# Reading a minibinder interface on an AAA family ATPase, one substitution at a time

The target is a bacterial AAA family ATPase, or possibly one domain of it: MYTRRVADRPKRVAVLGLAGTGKTRFGRALSERLGAPFVELDALHWRPGWVEATATELRELVEPLVAGETWVVDGAYRRKIGDLVLASADLVVWLDLPVWVWFPRLLRRTLRRAIRREEFLNGNRETLRGALWSRDSLLLYALRSRASVRRRYPTELAAYNLVRLRSRSDVDRFLRAL

The starting design is a helical minibinder of 78 residues: MTRMEIFRKFFKEEFGLTDDQFDAFIQWLEGDPREFSPEAKKLFFEALKKFVLGLGFTEEDYEEFMEEMGENPEALFQ

This is the structural model for those sequences.
Amino acid sequence: MYTRRVADRPKRVAVLGLAGTGKTRFGRALSERLGAPFVELDALHWRPGWVEATATELRELVEPLVAGETWVVDGAYRRKIGDLVLASADLVVWLDLPVWVWFPRLLRRTLRRAIRREEFLNGNRETLRGALWSRDSLLLYALRSRASVRRRYPTELAAYNLVRLRSRSDVDRFLRAL
Amino acid sequence: MTRMEIFRKFFKEEFGLTDDQFDAFIQWLEGDPREFSPEAKKLFFEALKKFVLGLGFTEEDYEEFMEEMGENPEALFQ
């Protein structure tokens, strides 16, 4: 039987993983279990009108959040703010679900959205291509990014207190132990 | 022309799917994947490969993807 001690309960958790693979849903569930505020860095980074926050602006927003006693932060934005989030965390959780868990859902979502767009009815080849190759396509982003993330994260995250969750069973077990 | 007829024409022209491959792909998308025959699964994987390569990935990229899927490829049909 596996038992977790209450004294080992994390207070400041950074959540990493590919967009479209369940990271935000996991982060919210973790926030509820810990009774800690939940912060999505994407919401801070993308200002109204799709304007990106500068590195200085993002750091100014994030520094007071990670200085708190408890938090769950979704993302790290290491290119813009370095190790600010990860160095402040007492636990880093890498949500690394297998392709067969998230790919079928993401593929269906992408295809159904493409076929149901009104522009699709025009039959114009360039419009149909736009529906599938959109920069907002989480499918293309996830496929292109996965290999890179799996190569880089074991080394890049080695210095932190890291938990890698590789299955829904791992996720459920982790959340139940809190 | 119906949305499905437009989708078929596009996928055949853009990705080189046969009618049988397209039908298996749409059966997966709209139907009940638990009802897939072995032949329909074969056609679906052929269509999936053409789709992934048509998005601009190499054959090597596709093989790496399938290796990652390989622990439970049947999850696509559940």

The site is mostly helical. It mixes hydrophobic target residues, including V99, W100, F103, L107, F120, W133 and L143, with arginines such as R108, R125, R129, R146 and R150. Throughout, residues numbered up to 78 belong to the binder, and higher numbers belong to the target.

Every structure and every effect on binding here comes from a prediction model, and none is measured. Each mutant is compared with the reference, the best design so far, which at first is the starting design.

## 1. What does M to H at position 69 do?

The mutant is predicted to bind more weakly. In the reference, M69 in the binder's fourth helix rests against the target's V99 and W100. Histidine instead forms a hydrogen bond with R150, and nearby contacts rearrange: N72 leaves W100, while M66 reaches it. The new polar contact apparently does not repay the loss of methionine's hydrophobic fit.

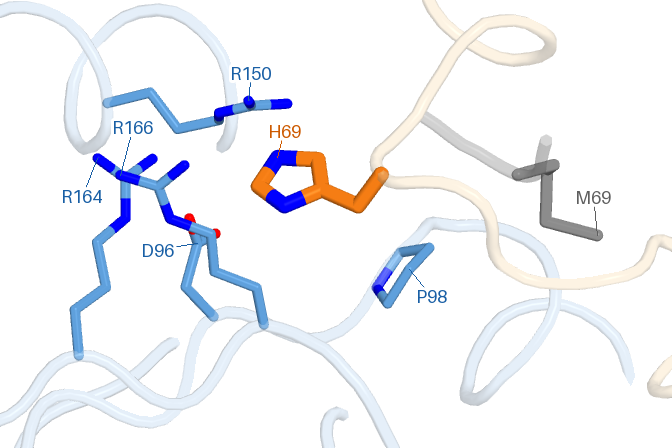
M to H at position 69 near target residues P98 and R150, with the old binder laid onto the new pose, the old side chain gray, the new one orange and the target's residues blue. Here and below, any dashes link polar atoms that lie close in one sampled model; a bond that most other predictions lack is treated as absent in the text.

## 2. How does I to W at position 6 fare?

This substitution is predicted to weaken binding. I6, in the first helix, lies against the target's F120, L121 and G123. Tryptophan may be too bulky for that space, but the model cannot place the mutant reliably, so this remains an inference.

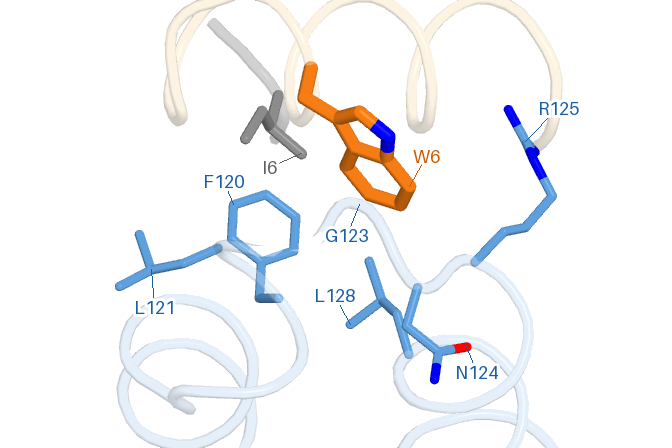
I to W at position 6, with target residues F120, L121 and G123.

## 3. What happens with R to F at position 3?

Weaker binding is predicted. R3, near the start of the first helix, donates a hydrogen bond to the backbone of the target's I115 and leans on L121. Phenylalanine only grazes I115. Its ring cannot make that hydrogen bond, and it seems to find little packing in exchange.

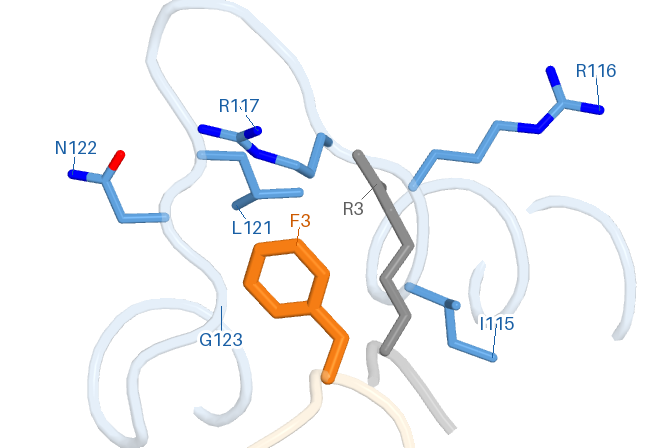
R to F at position 3, with target residues I115, R116 and L121.

## 4. What about F to M at position 51?

The model predicts weaker binding. F51 extends from the third helix to the target's L107 and L139. Methionine is also hydrophobic, but it is slimmer and more flexible, so it may fill the space less well. The mutant's placement is too uncertain to confirm this.

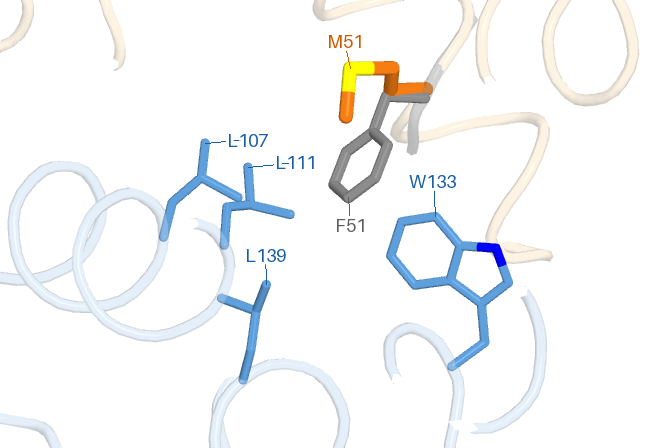
F to M at position 51, with target residues L107, L111 and L139.

## 5. What is the effect of L to I at position 76?

Predicted binding is about the same, and the reference stays. L76, in the fifth helix, sits against the target's P104, which isoleucine only brushes. Elsewhere, F25 reaches L107, F51 reaches F103, and the backbone of L29 forms a hydrogen bond with R108. These gains may offset the looser contact.

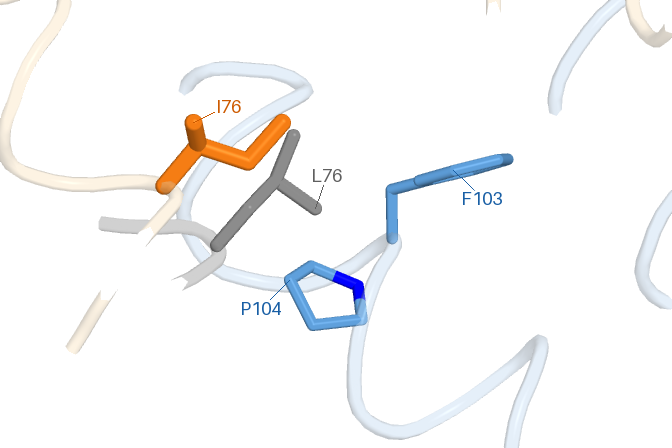
L to I at position 76, beside the target's F103 and P104.

## 6. How does R to L at position 3 compare?

This mutant is predicted to bind more weakly. Leucine could in principle mimic the hydrocarbon stem of arginine against the target's L121, but its side chain cannot hydrogen-bond to the I115 backbone. No dependable structure emerges to show what it does instead.

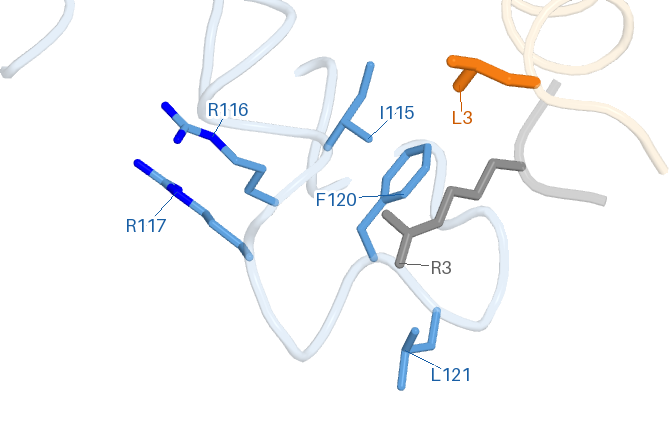
R to L at position 3, with target residues I115, F120 and L121.

## 7. What does E to Q at position 30 do?

It leaves predicted binding essentially unchanged and is not kept. E30, in the second helix, has only a glancing contact with the target's R112, and glutamine has an equally faint one with R108. A few hydrophobic contacts come and go elsewhere. The negative charge seems to contribute little in this reference.

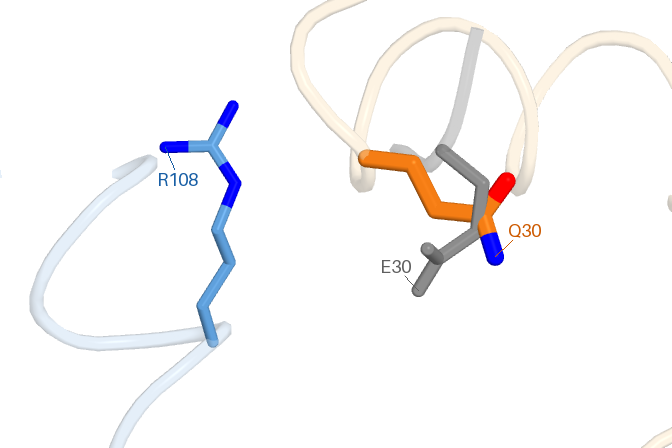
E to Q at position 30 near the target's R108, with the old binder laid onto the new pose.

## 8. What follows from R to S at position 3?

The substitution is predicted to weaken binding, and the mutant's position on the target is uncertain. Serine can form hydrogen bonds but is probably too short to reach the I115 backbone. Like phenylalanine and leucine, it lacks arginine's combination of length and a charged, hydrogen-donating tip, which may explain all three results.

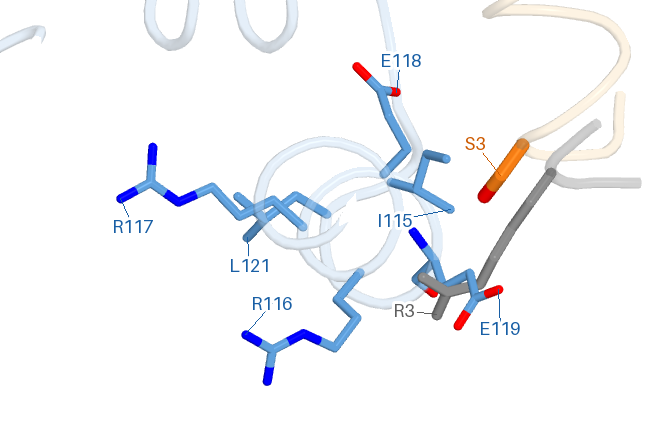
R to S at position 3, with target residues I115, R116 and L121.

## 9. How does F to R at position 65 fare?

The mutant is predicted to bind far more weakly. F65, in the fourth helix, nestles among the target's V99, F103 and L143. The model settles on no reliable arrangement for arginine. A likely cause is the cost of putting a positive charge in a hydrophobic patch, with the target's R146 close by.

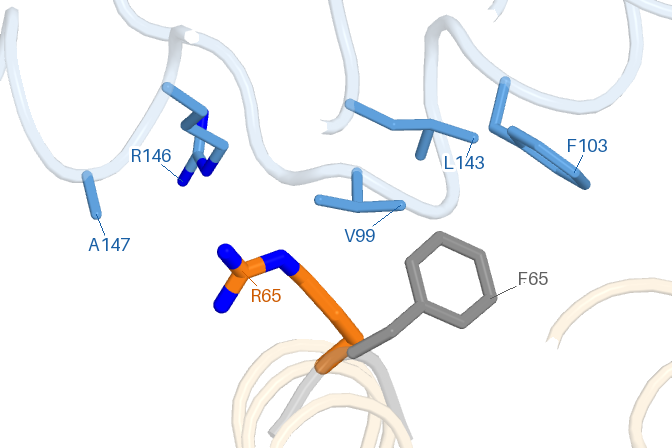
F to R at position 65, with target residues V99, F103, L143 and R146.

## 10. What happens with E to Q at position 71?

This mutant is predicted to bind more tightly and becomes the reference. E71, at the end of the fourth helix, hardly reaches the target's W100. Glutamine settles against that tryptophan, and E68 gains contact with it too. A neutral amide is plausibly easier to lay against an aromatic ring than a strongly hydrated carboxylate.

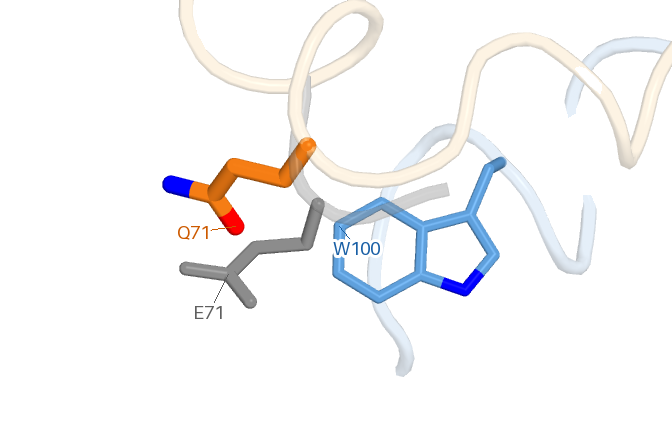
E to Q at position 71, beside the target's W100.

## 11. What about L to D at position 55?

Much weaker binding is predicted. L55, in the third helix, presses against the target's W133 and also hydrogen-bonds to it through the binder's backbone. Aspartate merely skims W133 and L140, and the contacts of E68 and Q71 with W100 disappear as well. A short, charged side chain appears poorly suited to this hydrophobic spot.

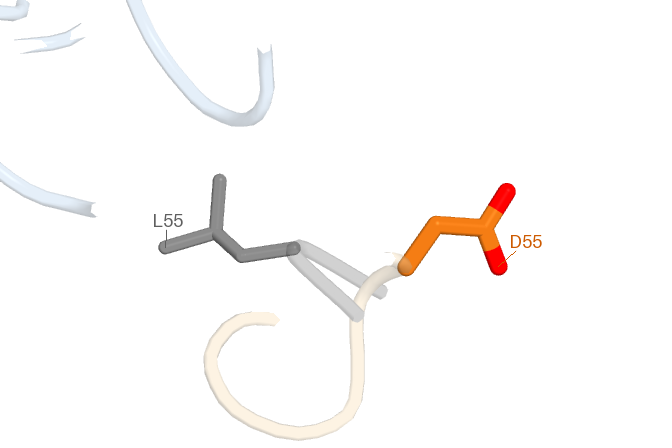
L to D at position 55, with the old binder laid onto the new pose and no target residue near enough to draw.

## 12. What does F to L at position 7 do?

It is predicted to strengthen binding, so L7 joins Q71 in the reference. From the first helix, both phenylalanine and leucine contact the target's I115 and F120. Meanwhile, R3 loses its hydrogen bond to I115, and both R3 and I6 lose contact with L121. These changes do not explain the gain, though they suggest that the R3 hydrogen bond is dispensable in this setting.

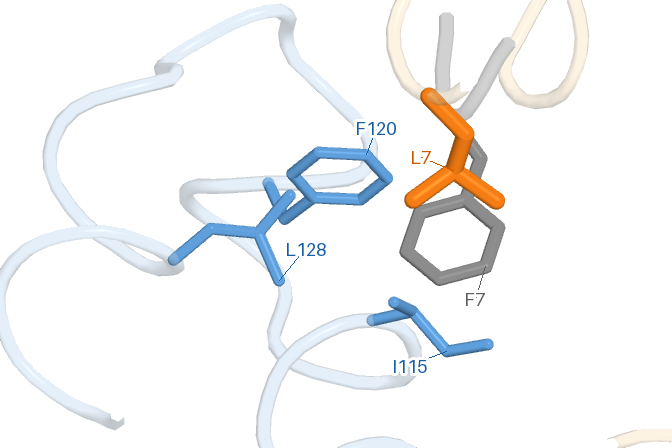
F to L at position 7, with target residues I115, F120 and L128.

## 13. How does F to L at position 57 compare?

Tighter binding is predicted, and L57 is carried forward with L7 and Q71. This position lies in the loop between the third and fourth helices. In the reference, phenylalanine contacts the target's L143, whereas leucine reaches both L143 and R144. The branched side chain may fit better along the hydrocarbon part of that arginine.

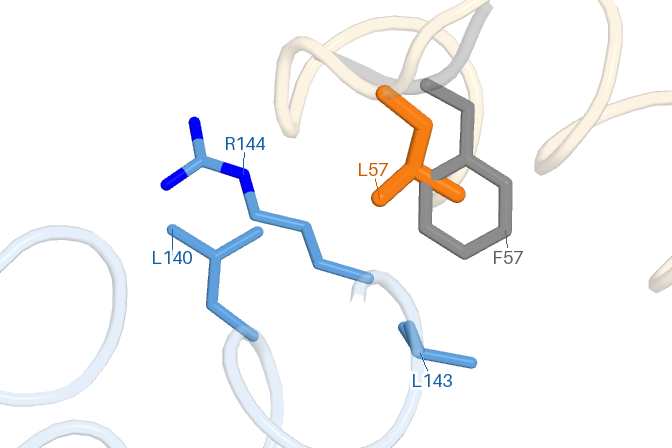
F to L at position 57, with target residues L140, L143 and R144.

## 14. What is the effect of W to T at position 28?

The substitution is predicted to weaken binding greatly. W28, in the second helix, spans the target's P104, L107 and R108, and its backbone hydrogen-bonds to R108. Threonine makes no lasting contact with the target. F25 and L29 shift from L111 toward L107, but apparently cannot replace the broad indole ring.

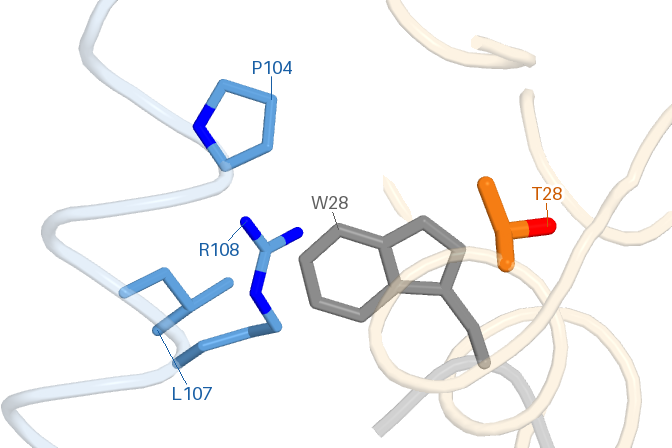
W to T at position 28, with target residues P104, L107 and R108.

## 15. What follows from L to A at position 57?

The mutant is predicted to bind more weakly, so leucine stays. Alanine gives up the contacts with the target's L143 and R144 and only just touches L140. The binder's V52 picks up L143, but a lone methyl group at position 57 seems too small for this surface.

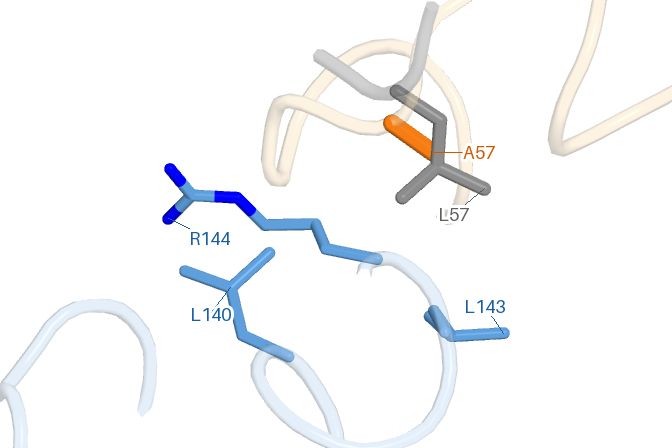
L to A at position 57, with target residues L140, L143 and R144.

## 16. What happens with E to R at position 68?

Predicted binding is far weaker. E68, in the fourth helix, forms salt bridges with the target's R146 and R150, accepts a hydrogen bond from the V99 backbone, and lies against P98 and V99. The mutant cannot be placed with confidence, but reversing the charge would be expected to turn those salt bridges into repulsion.

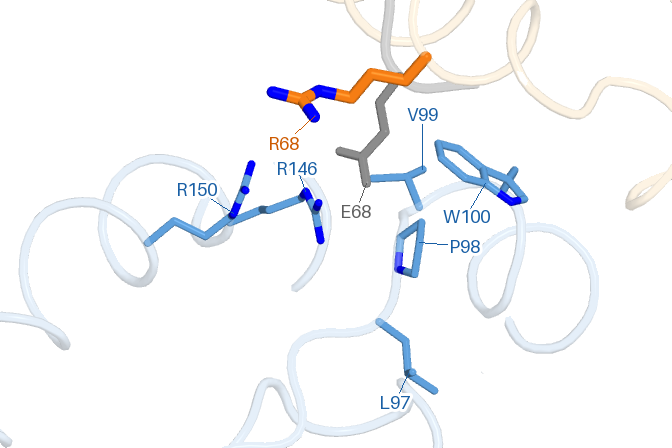
E to R at position 68, with target residues P98, V99, R146 and R150.

## 17. How does I to L at position 6 fare?

The mutant is predicted to bind about as tightly as the reference, which keeps I6. Both side chains contact the target's F120 and G123. Taken with the tryptophan result, this suggests that size matters more here than where the side chain branches.

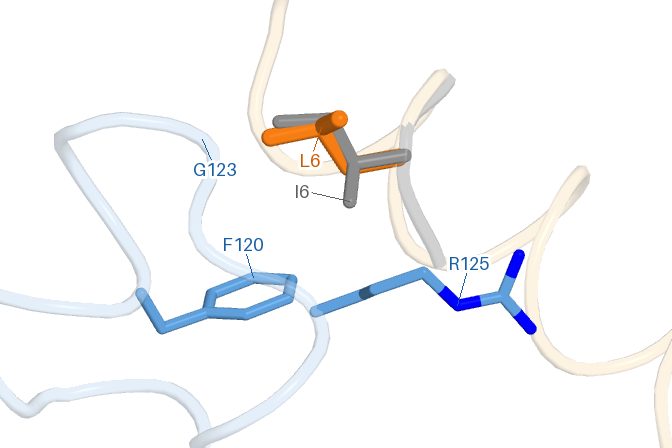
I to L at position 6, with target residues F120, G123 and R125.

## 18. What does W to Q at position 28 do?

This mutant is predicted to bind much more weakly. Glutamine retains the backbone hydrogen bond to the target's R108 but loses tryptophan's packing against P104, L107 and R108. As with threonine, F25 and L29 move from L111 to L107. Both results point to the large nonpolar ring as the main contribution of W28.

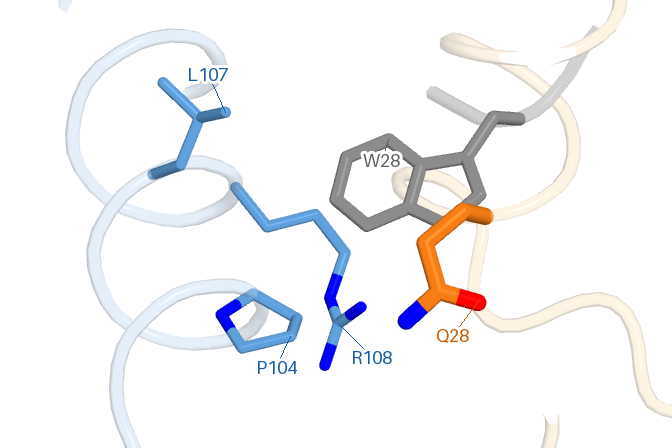
W to Q at position 28, with target residues P104, L107 and R108.

## The resulting design

The best design carries three substitutions: F to L at position 7, F to L at position 57 and E to Q at position 71. It is predicted to bind far more tightly than the starting design, and the model is confident about its interface.

Its sequence is: MTRMEILRKFFKEEFGLTDDQFDAFIQWLEGDPREFSPEAKKLFFEALKKFVLGLGLTEEDYEEFMEEMGQNPEALFQ

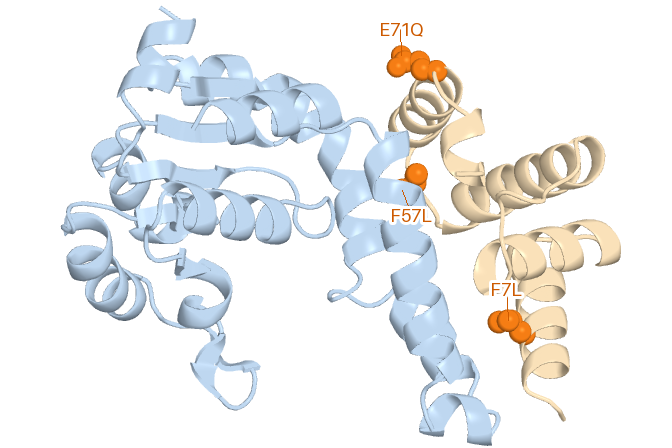
The whole final complex, with the target pale blue, the binder pale orange and the side chains that differ from the start as orange spheres.

## What this target wants from a binder

The predictions favor a broad hydrophobic face. Its main supports are a tryptophan at binder position 28 across the target's P104, L107 and R108, a phenylalanine at 65 among V99, F103 and L143, and a leucine at 55 against W133. The polar or charged replacements tried at these positions all carry large predicted costs. At 51, phenylalanine is preferred to methionine.

Elsewhere, medium-sized aliphatic side chains do well. Leucine ranks above phenylalanine at 7, and above both phenylalanine and alanine at 57. Position 6 accepts isoleucine or leucine, while tryptophan is disfavored.

Charge is favored where it has a specific partner. Glutamate at 68 pairs with the target's R146 and R150, yet neutral glutamine is preferred at 71, although its contact with W100 does not persist in the final model. Arginine at 3 outranks every alternative tried in the starting design, while positions 30 and 76 tolerate the conservative substitutions tested.

Above all, the predictions argue against replacing the ring at 28 with a smaller polar group, putting charge into the hydrophobic contacts at 55 and 65, or facing the target's arginines with a positive residue at 68.